# Side-chain changes in a minibinder against UreE

The target was the urease accessory protein UreE from Rhodobacterales, possibly a single domain of it.

Target sequence: MSAPDLTSRAYHDHAHATPAGRVVLDYESRFLRRRVLTLEDGRRLLVDLAQTVSLDHGSVLVTEDGAEIAVEAAPEPLYAVTGDIVRLAWHIGNRHTPCQIDGTRLLIRRDHVMRDMLARLGAEVAEVTAPFVPEGGAYGHGRTHGHDHSHAHGPEPHEH

Starting minibinder sequence: QGEISEEADDFVLFLRDKGISYHRYLLEMLIANPGLSIEEVIEKFDEQYREELREALEEFRASR

In silico complex, binder last:
Amino acid sequence: MSAPDLTSRAYHDHAHATPAGRVVLDYESRFLRRRVLTLEDGRRLLVDLAQTVSLDHGSVLVTEDGAEIAVEAAPEPLYAVTGDIVRLAWHIGNRHTPCQIDGTRLLIRRDHVMRDMLARLGAEVAEVTAPFVPEGGAYGHGRTHGHDHSHAHGPEPHEH
Amino acid sequence: QGEISEEADDFVLFLRDKGISYHRYLLEMLIANPGLSIEEVIEKFDEQYREELREALEEFRASR
């Protein structure tokens, strides 16, 4: 591997400056610790974080030079779920499955077990291709900034 | 150099690679409970997830 053009060892959950570059990644690719990314302009960015993080759409990777590289969600295969979405979202959340609330529909990554469960609950499930920007964790993302909730809430998994 | 042990961080990535959809939630739980072992954090999950996580942990450790 050739030497990278840029190196990032830090991130922010939102931009603090006009981004100096952009990378477009699907949901799985935004869950990373150490990886070489190719920016839209072709530059190679080595990401070398202290721990695995989930980089949300709208996050930035901060280069060692202090520049910010915007992280954007790529279109990817999803299920669009319609029906009684309030109740359906509760069932999806109870299984800790990432879920986007998109107006009158829910979006999830394609998973036949989840599709079958949702169909049994009366949902309609359609295949779509779209950027996946799931709802932020209300309690586990205290380090996430911007508009997300600032305190732990909801029950912890059982036995707490 | 991170907030959680290297083993715990590697385990989260192992779960991601297995396609276990709640691997991000496990990472959140590990970060929220830095003094607990992986096993102790698994025991905080609802019963329906514990056996899957215990088996995955055994598999992960056997593969290292």
């Amino acid at each position: 591997m050739s030497a990278p053009d840029l190196t990032s060892r830090a991130y922010h959950d939102h931009a603090h400056a006009t981004p100096a570059g952009r990378v477009v990644l699907d949901y799985e690719s935004r869950f990373l610790r150490r990886r070489v990314l190719t920016l839209e302009d072709g530059r190679r960015l080595l990401v070398d974080l202290a721990q695995t993080v989930s980089l949300d759409h709208g996050s930035v990777l901060v280069t060692e030079d202090g520049a910010e590289i915007a992280v954007e969600a790529a279109p990817e295969p999803l299920y669009a779920v319609t029906g009684d979405i309030v109740r359906l979202a509760w069932h999806i959340g109870n299984r800790h499955t990432p879920c986007q609330i998109d107006g009158t529909r829910l979006l999830i990554r394609r998973d036949h077990v989840m599709r079958d469960m949702l169909a049994r609950l009366g949902a309609e499930v359609a295949e779509v291709t779209a950027p996946f920007v799931p709802e932020g964790g209300a309690y586990g993302h205290g380090r996430t900034h911007g508009h997300d909730h600032s305190h732990a809430h909801g029950p912890e998994p059982h036995e707490h | 150099q991170g907030e959680i042990s290297e083993e715990a961080d590697d385990f989260v990535l192992f779960l991601r690679d297995k396609g276990i959809s709640y691997h991000r939630y496990l990472l959140e739980m590990l970060i929220a409970n830095p003094g607990l072992s992986i096993e102790e954090v698994i025991e905080k999950f609802d019963e329906q997830y514990r056996e899957e996580l215990r088996e995955a942990l055994e598999e992960f450790r056997a593969s290292r």

All structures and effects on binding described here were predicted by a model, and none was measured in a laboratory.

## Step 1: D17->E/E43->S

The binder's D17, in helix 1, was lengthened, and its E43, in helix 3, became a small neutral residue. Neither had known partners, since the starting design could not be placed reliably on the target. The modelled interaction got weaker. The variant had no dependable placement either, so contacts offered no explanation.

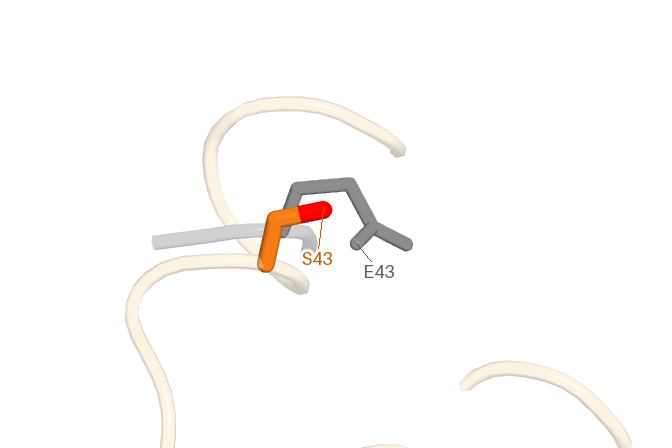
E43->S, with the old side chain gray and the new one orange; target residues, blue in the close-ups, are too distant to be drawn here. Dashes in these pictures mark polar contacts in a single prediction; the description keeps to bonds found in a majority of the models.

## Step 2: D17->E/Q48->E

The starting design, still the parent, received D17->E again, this time with an added negative charge in helix 4. Neither old residue had an assignable contact. Predicted binding was essentially unchanged. The binding mode remained uncertain, and the changes were not kept.

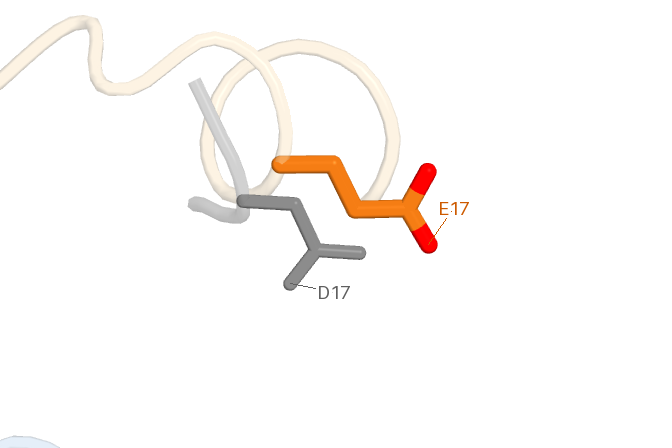
D17->E, with no target residue near enough to be drawn.

## Step 3: D46->S

This change removed a carboxylate from the binder loop between helices 3 and 4, where no target partner could be assigned. By the model, the variant was about as likely to bind as the parent. It too lacked a settled position, and D46 stayed.

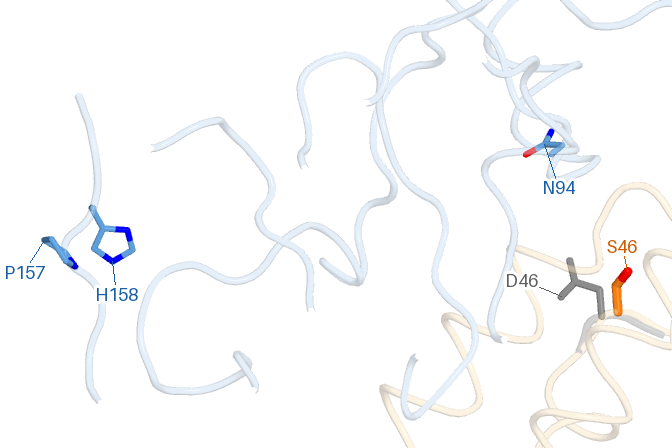
D46->S with target N94, P157 and H158.

## Step 4: E3->Q/M29->W

The binder's E3, in the N-terminal loop, lost its charge, while M29 in helix 2 became a bulky aromatic. What either had touched was unknown. The pair was expected to reduce affinity. With no trustworthy complex to inspect, the cause was unclear, and the parent stood.

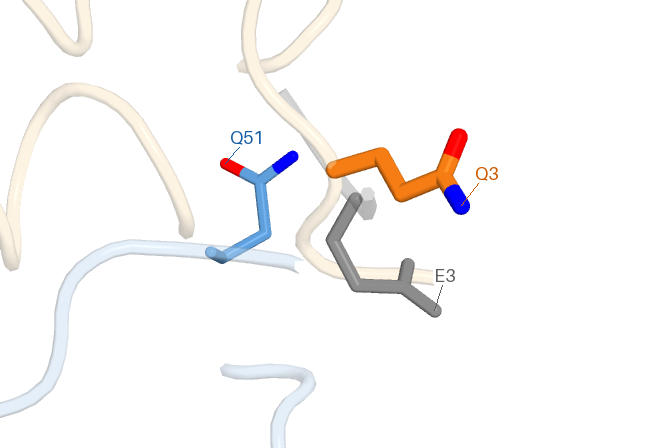
E3->Q with target Q51.

## Step 5: E43->S

Here the binder's E43, still without a known partner, was changed alone. Predicted binding was reduced, and the placement stayed uncertain. This suggested that E43->S accounted for the loss in step 1. Serine favors helices less than glutamate does, so the cost may have arisen within the binder's own fold.

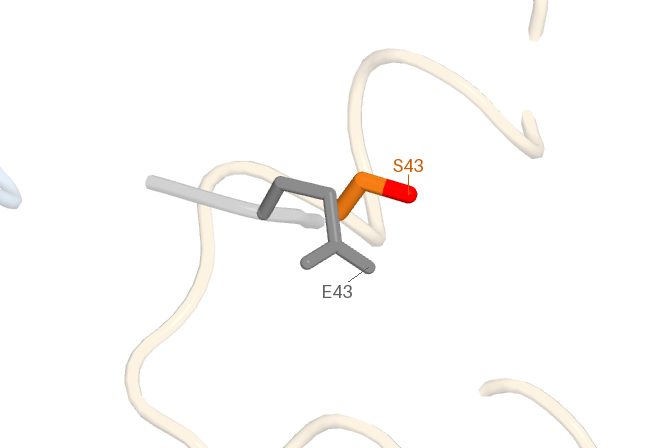
E43->S, with no target residue within drawing range.

## Step 6: Q1->L/R24->F/L27->F

The binder's first residue became leucine, and R24 and L27 in helix 2 both became phenylalanine. None of the old residues had defined contacts. The model judged this variant less likely to bind. The added hydrophobic surface produced no clear binding mode, and the three changes were dropped without any being singled out.

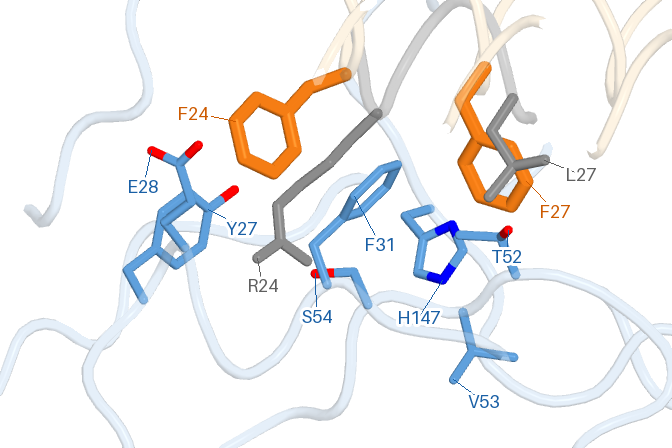
R24->F/L27->F with target Y27, E28, F31, T52, V53, S54 and H147.

## Step 7: Q1->Y/L13->V

An aromatic ring went onto the binder's N terminus, and L13 in helix 1 was shortened, both at positions with no established partners. The modelled interaction weakened, so the parent was retained. No reliable complex emerged, though valine's shorter reach and poorer fit in helices may have contributed.

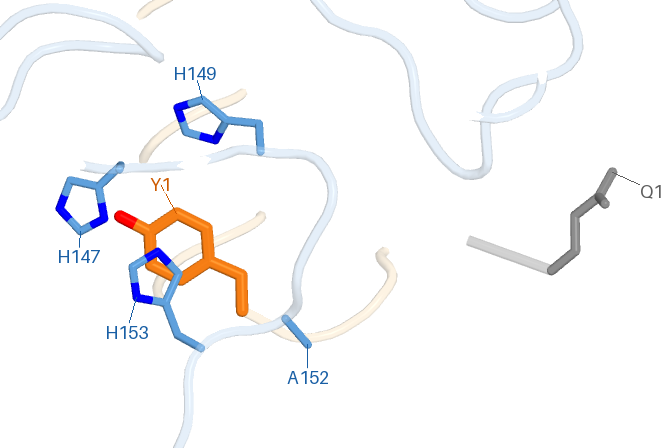
Q1->Y, with the old binder laid onto the new pose, near target H147, H149, A152 and H153.

## Step 8: L27->W

The binder's L27, in helix 2 and with no assignable contact, was enlarged to tryptophan. Predicted binding improved, and this variant became the parent.

The binder now sat in a defined position, with W27 against F31 and S54 in the target's loops. The broad indole probably covered this patch well enough to anchor one arrangement. Phenylalanine had not done so in step 6, but two other changes had accompanied it.

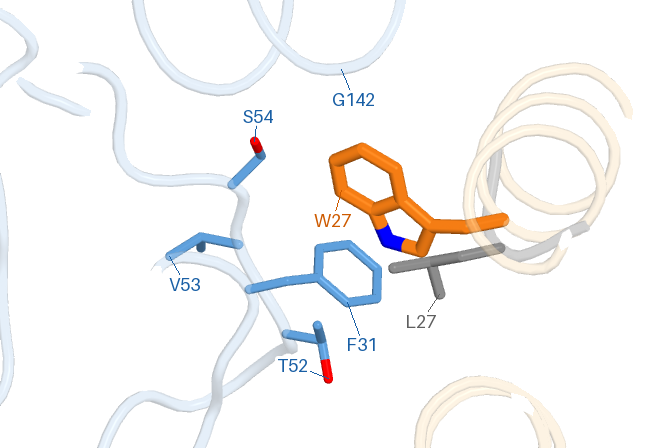
L27->W with target F31, T52, V53, S54 and G142.

## Step 9: Q1->T/L13->D

In the new parent, the backbone of Q1 hydrogen-bonded to target H149, and L13 lay against target F31, R33 and T52. Replacing them with threonine and aspartate was expected to reduce affinity. The defined placement was lost, and the pair was discarded. Position 13 was the likelier cause, since both aspartate here and valine in step 7 offered less nonpolar surface than leucine, although neither was tried alone.

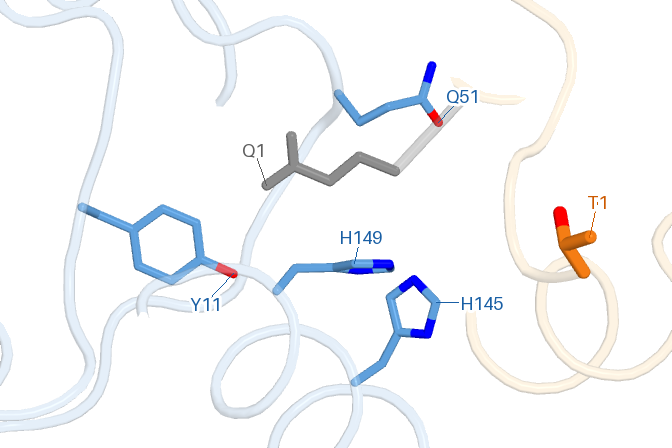
Q1->T, with the variant laid onto the earlier design's pose, near target Y11, Q51, H145 and H149.

## Step 10: I4->T/Y25->L

The binder's I4, in the N-terminal loop, made a backbone hydrogen bond to target Q51, and Y25 in helix 2 rested on target H96. With threonine and leucine in their places, the design was less likely to bind, by the model, and was set aside. Its position on the target became uncertain. Threonine could in principle keep a backbone bond, so losing the ring next to H96 was a plausible, unproven reason.

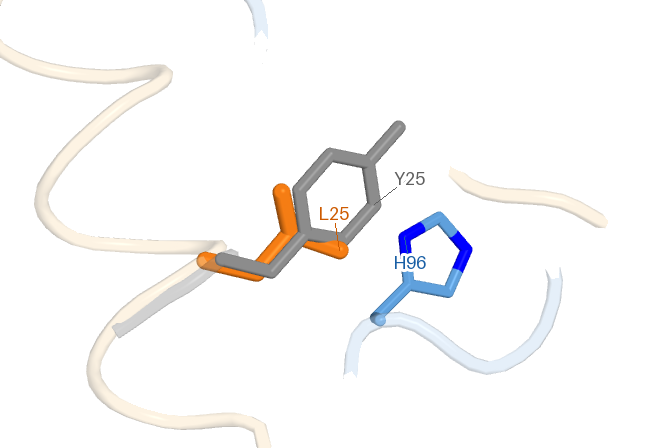
Y25->L with target H96.

## Step 11: D9->E/E28->L

The binder's D9, in helix 1, formed a salt bridge with target R33, hydrogen-bonded to both the side chain and backbone of target T52, and contacted target Q51. The binder's E28, in helix 2, only grazed target G137, H141 and G142. They became glutamate and leucine, respectively.

Predicted binding fell sharply, and the parent stood. The model could no longer place the binder with confidence. Glutamate preserved the charge at position 9, but its extra methylene may have pushed the carboxylate out of a tightly spaced network. A cost from E28->L could not be excluded.

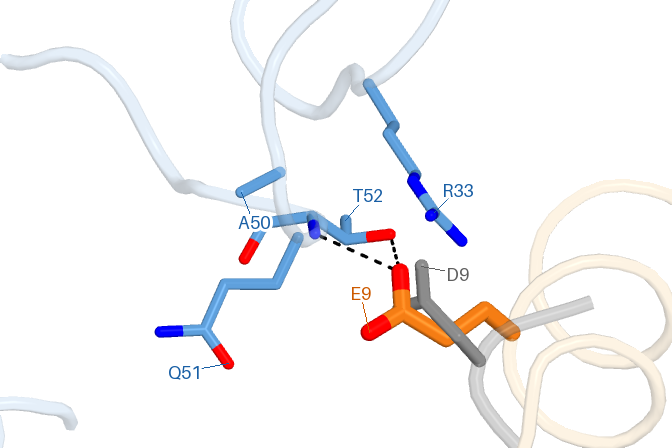
D9->E with target R33, A50, Q51 and T52.

## Step 12: E3->R/E6->K

Two binder charges were reversed: E3 in the N-terminal loop, which brushed target Q51, and E6 in helix 1, which had no steady partner. The modelled interaction got stronger, and both changes were carried forward.

The binder shifted, R3 lay more fully against Q51, and the binder's Y49 gained a hydrogen bond to the backbone of target N94. K6 ended up near target R33, a pairing of like charges that would normally repel. The gain may therefore have come from arginine's reach or from the shift, with K6 merely tolerated.

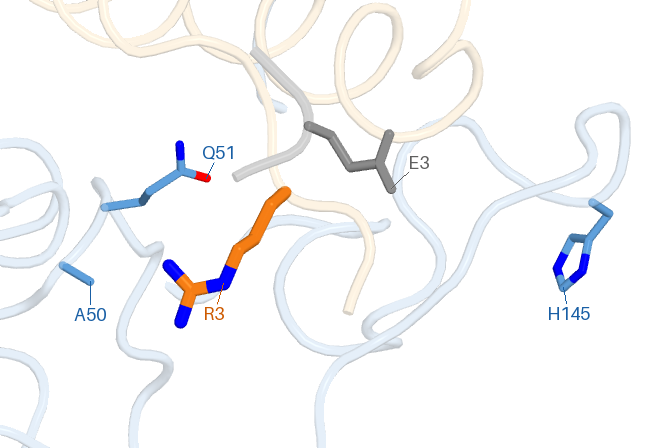
E3->R with target A50, Q51 and H145.

## Step 13: D9->F/H23->F

Phenylalanine replaced both the binder's D9, still bonded to target R33 and T52, and its H23, which leaned on target F31 from helix 2. The model found this variant far less likely to bind, and it was not kept. No reliable placement survived. A phenyl ring can supply neither the salt bridge nor the hydrogen bonds of D9, which probably explained much of the loss.

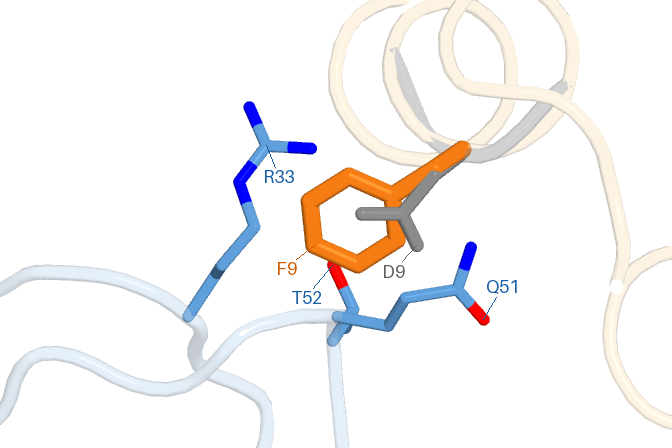
D9->F, with the variant laid onto the earlier design's pose, near target R33, Q51 and T52.

## Step 14: Y22->L/H23->L

The binder's Y22, in the loop before helix 2, contacted target H96, while its neighbor H23 contacted target F31. Turning both into leucine was expected to reduce affinity greatly, and the parent was retained. The binding mode again became uncertain. Flat rings may have suited these two target rings better than branched side chains did, but the effects could not be separated.

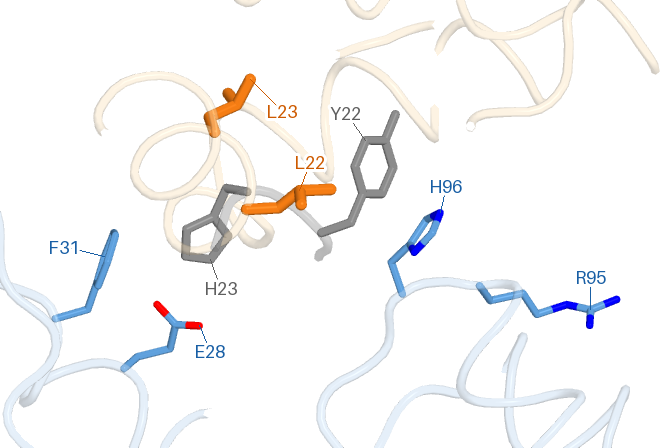
Y22->L/H23->L, with the variant laid onto the earlier design's pose, near target E28, F31, R95 and H96.

## Step 15: S21->K/D46->P

Both changes fell in binder loops, where S21 lightly touched target H96 and P98, and D46 had no lasting contact. Predicted binding was improved, giving a new parent.

K21 just reached target R110, and P46 skimmed target H96. The binder moved again, bringing its R16 against target E28 and giving up the bond from its Y49 to target N94. Such slight contacts at the changed positions explained little; proline may have helped by stiffening its loop.

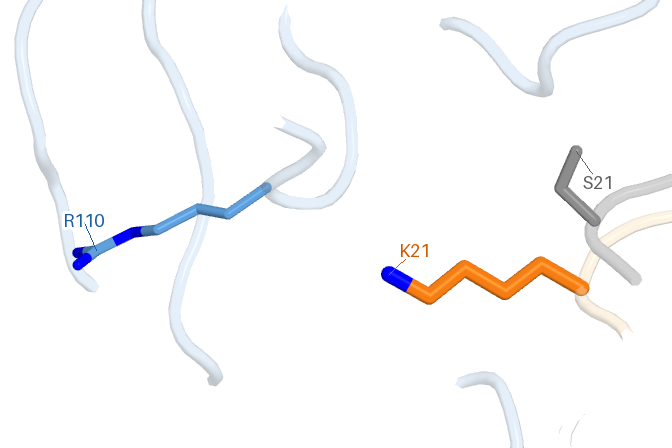
S21->K with target R110.

## Step 16: G2->Q/R16->Q/H23->Y

The binder's G2 made only a glancing contact with target Q51. Its R16, in helix 1, lay against target E28 and hydrogen-bonded to the backbone of target F31, while its H23 hydrogen-bonded to target E28 and touched F31. The three replacements together were expected to enhance affinity, and all were kept.

Q2 now rested on Q51, and Q16 hydrogen-bonded to both the side chain and backbone of target E28. Y23 kept the hydrogen bond to that glutamate while lying against both it and F31, and the binder's L13 regained contact with F31. Tyrosine, like histidine, combines a ring with a hydrogen-bonding group, which the phenylalanine and leucine tried here did not. That may have mattered, though no change at position 23 was tested alone.

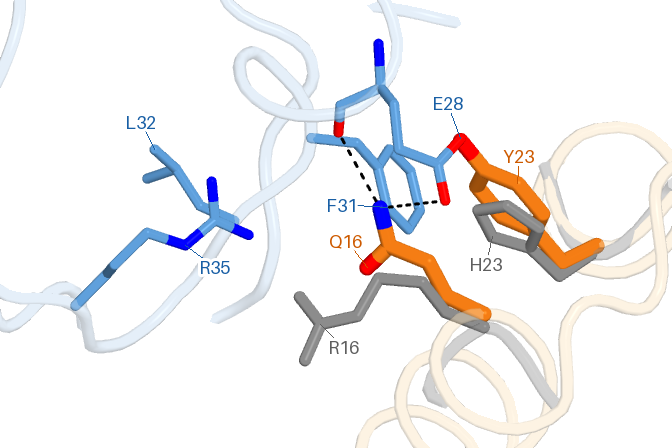
R16->Q/H23->Y with target E28, F31, L32 and R35.

## Step 17: Q1->N/F45->M

The binder's Q1, which grazed target Q51 and H151, was shortened, and F45, a loop residue without a steady target partner, became methionine. By the model, the variant was more likely to bind, and it took over as parent. N1 only brushed target H160, and M45 made no consistent contact, so the interface did not account for the gain.

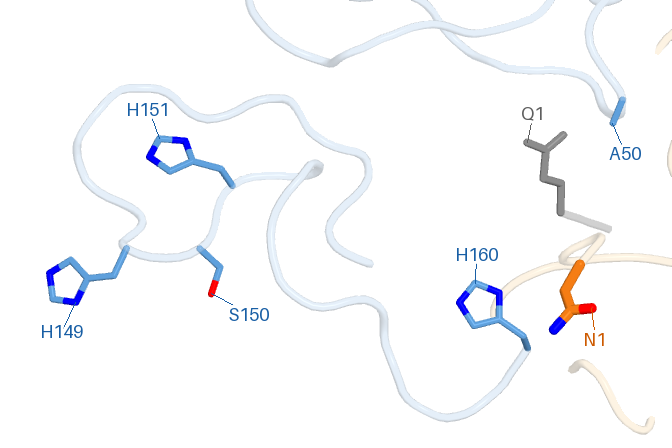
Q1->N with target A50, H149, S150, H151 and H160.

## Step 18: D9->N/R24->Y

The binder's D9 still held target R33 and T52. Its R24, in helix 2, hydrogen-bonded to target S54 and to the side chain and backbone of target Y27, and lay along Y27 and target F31. With asparagine and tyrosine substituted, the modelled interaction got much weaker, and the parent stood.

The variant could not be placed reliably. Asparagine matches aspartate's size but lacks its charge, and tyrosine cannot donate arginine's several hydrogen bonds. Either loss could have been responsible.

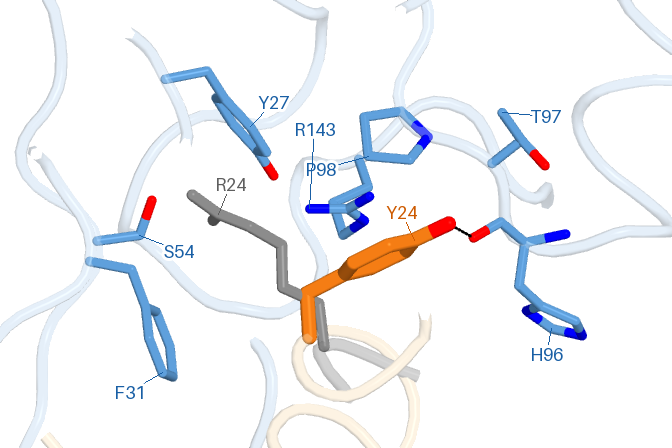
R24->Y with target Y27, F31, S54, H96, T97, P98 and R143.

## Step 19: D10->E/R24->F

The binder's D10, in helix 1, formed another salt bridge with target R33, and R24 was bonded to target Y27 and S54 as before. Changing them to glutamate and phenylalanine greatly reduced predicted binding, and neither was kept.

The binder shifted, leaving E10 in only faint contact with R33 and F24 against target P98. The binder's W27 lost contact with target V53, and its K6 moved away from R33. Relieving that like-charge pairing evidently did not make up for the lost polar bonds. Every aromatic tried at position 24 had come in a variant with poorer predicted binding, though always alongside other changes.

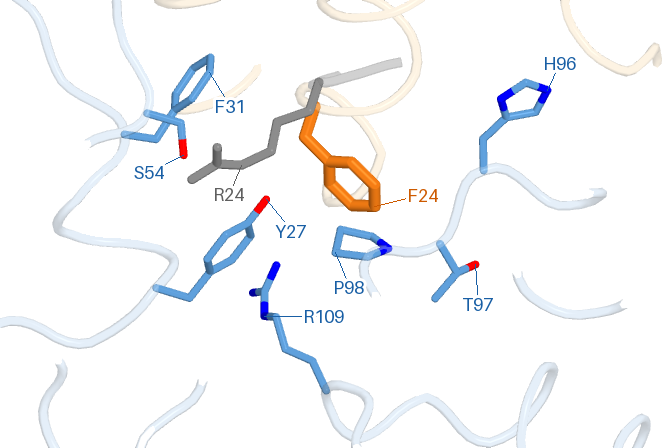
R24->F with target Y27, F31, S54, H96, T97, P98 and R109.

## The best design and what the target favored

The best design came from step 17 and combined Q1->N/G2->Q/E3->R/E6->K/R16->Q/S21->K/H23->Y/L27->W/F45->M/D46->P. It had a confidently modelled interface and was predicted to bind far better than the starting design.

Final sequence: NQRISKEADDFVLFLQDKGIKYYRYLWEMLIANPGLSIEEVIEKMPEQYREELREALEEFRASR

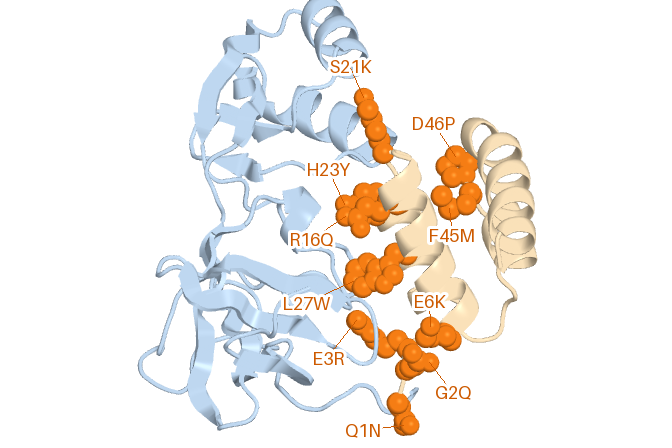
The whole final complex, with the target pale blue, the binder pale orange and side chains that differ from the start as orange spheres.

The predictions favored a binder that surrounded target F31 with nonpolar surface, supplied by V12, L13, Y23, W27 and the side chain of R24. Tryptophan at position 27, which also covered target V53 and S54, was the only change shown by itself to improve predicted binding.

Around that center, the model preferred well-matched polar groups. Short acids at binder positions 9 and 10 paired with target R33, with D9 also bonding to target T52. Arginine at 24 bonded to target Y27 and S54, and the hydrogen-bonding side chains of Q16 and Y23 engaged target E28. At the edges, the binder's Q2 and R3 met target Q51, R3 also bonded to the backbone of target T52, and K21 formed a salt bridge with target D111 in the final model. The binder's Y25, E28 and A32 rested on target H96, H141 and Y139, respectively.

The predictions argued against changing the length or charge of binder D9, lengthening D10, putting an aromatic at 24, shrinking L13, or replacing the rings at 22, 23 and 25 with leucine. These cautions all came from combined changes, so they were inferences about the individual positions. E43->S was unfavorable on its own, a sign that the model also responded to residues away from the interface.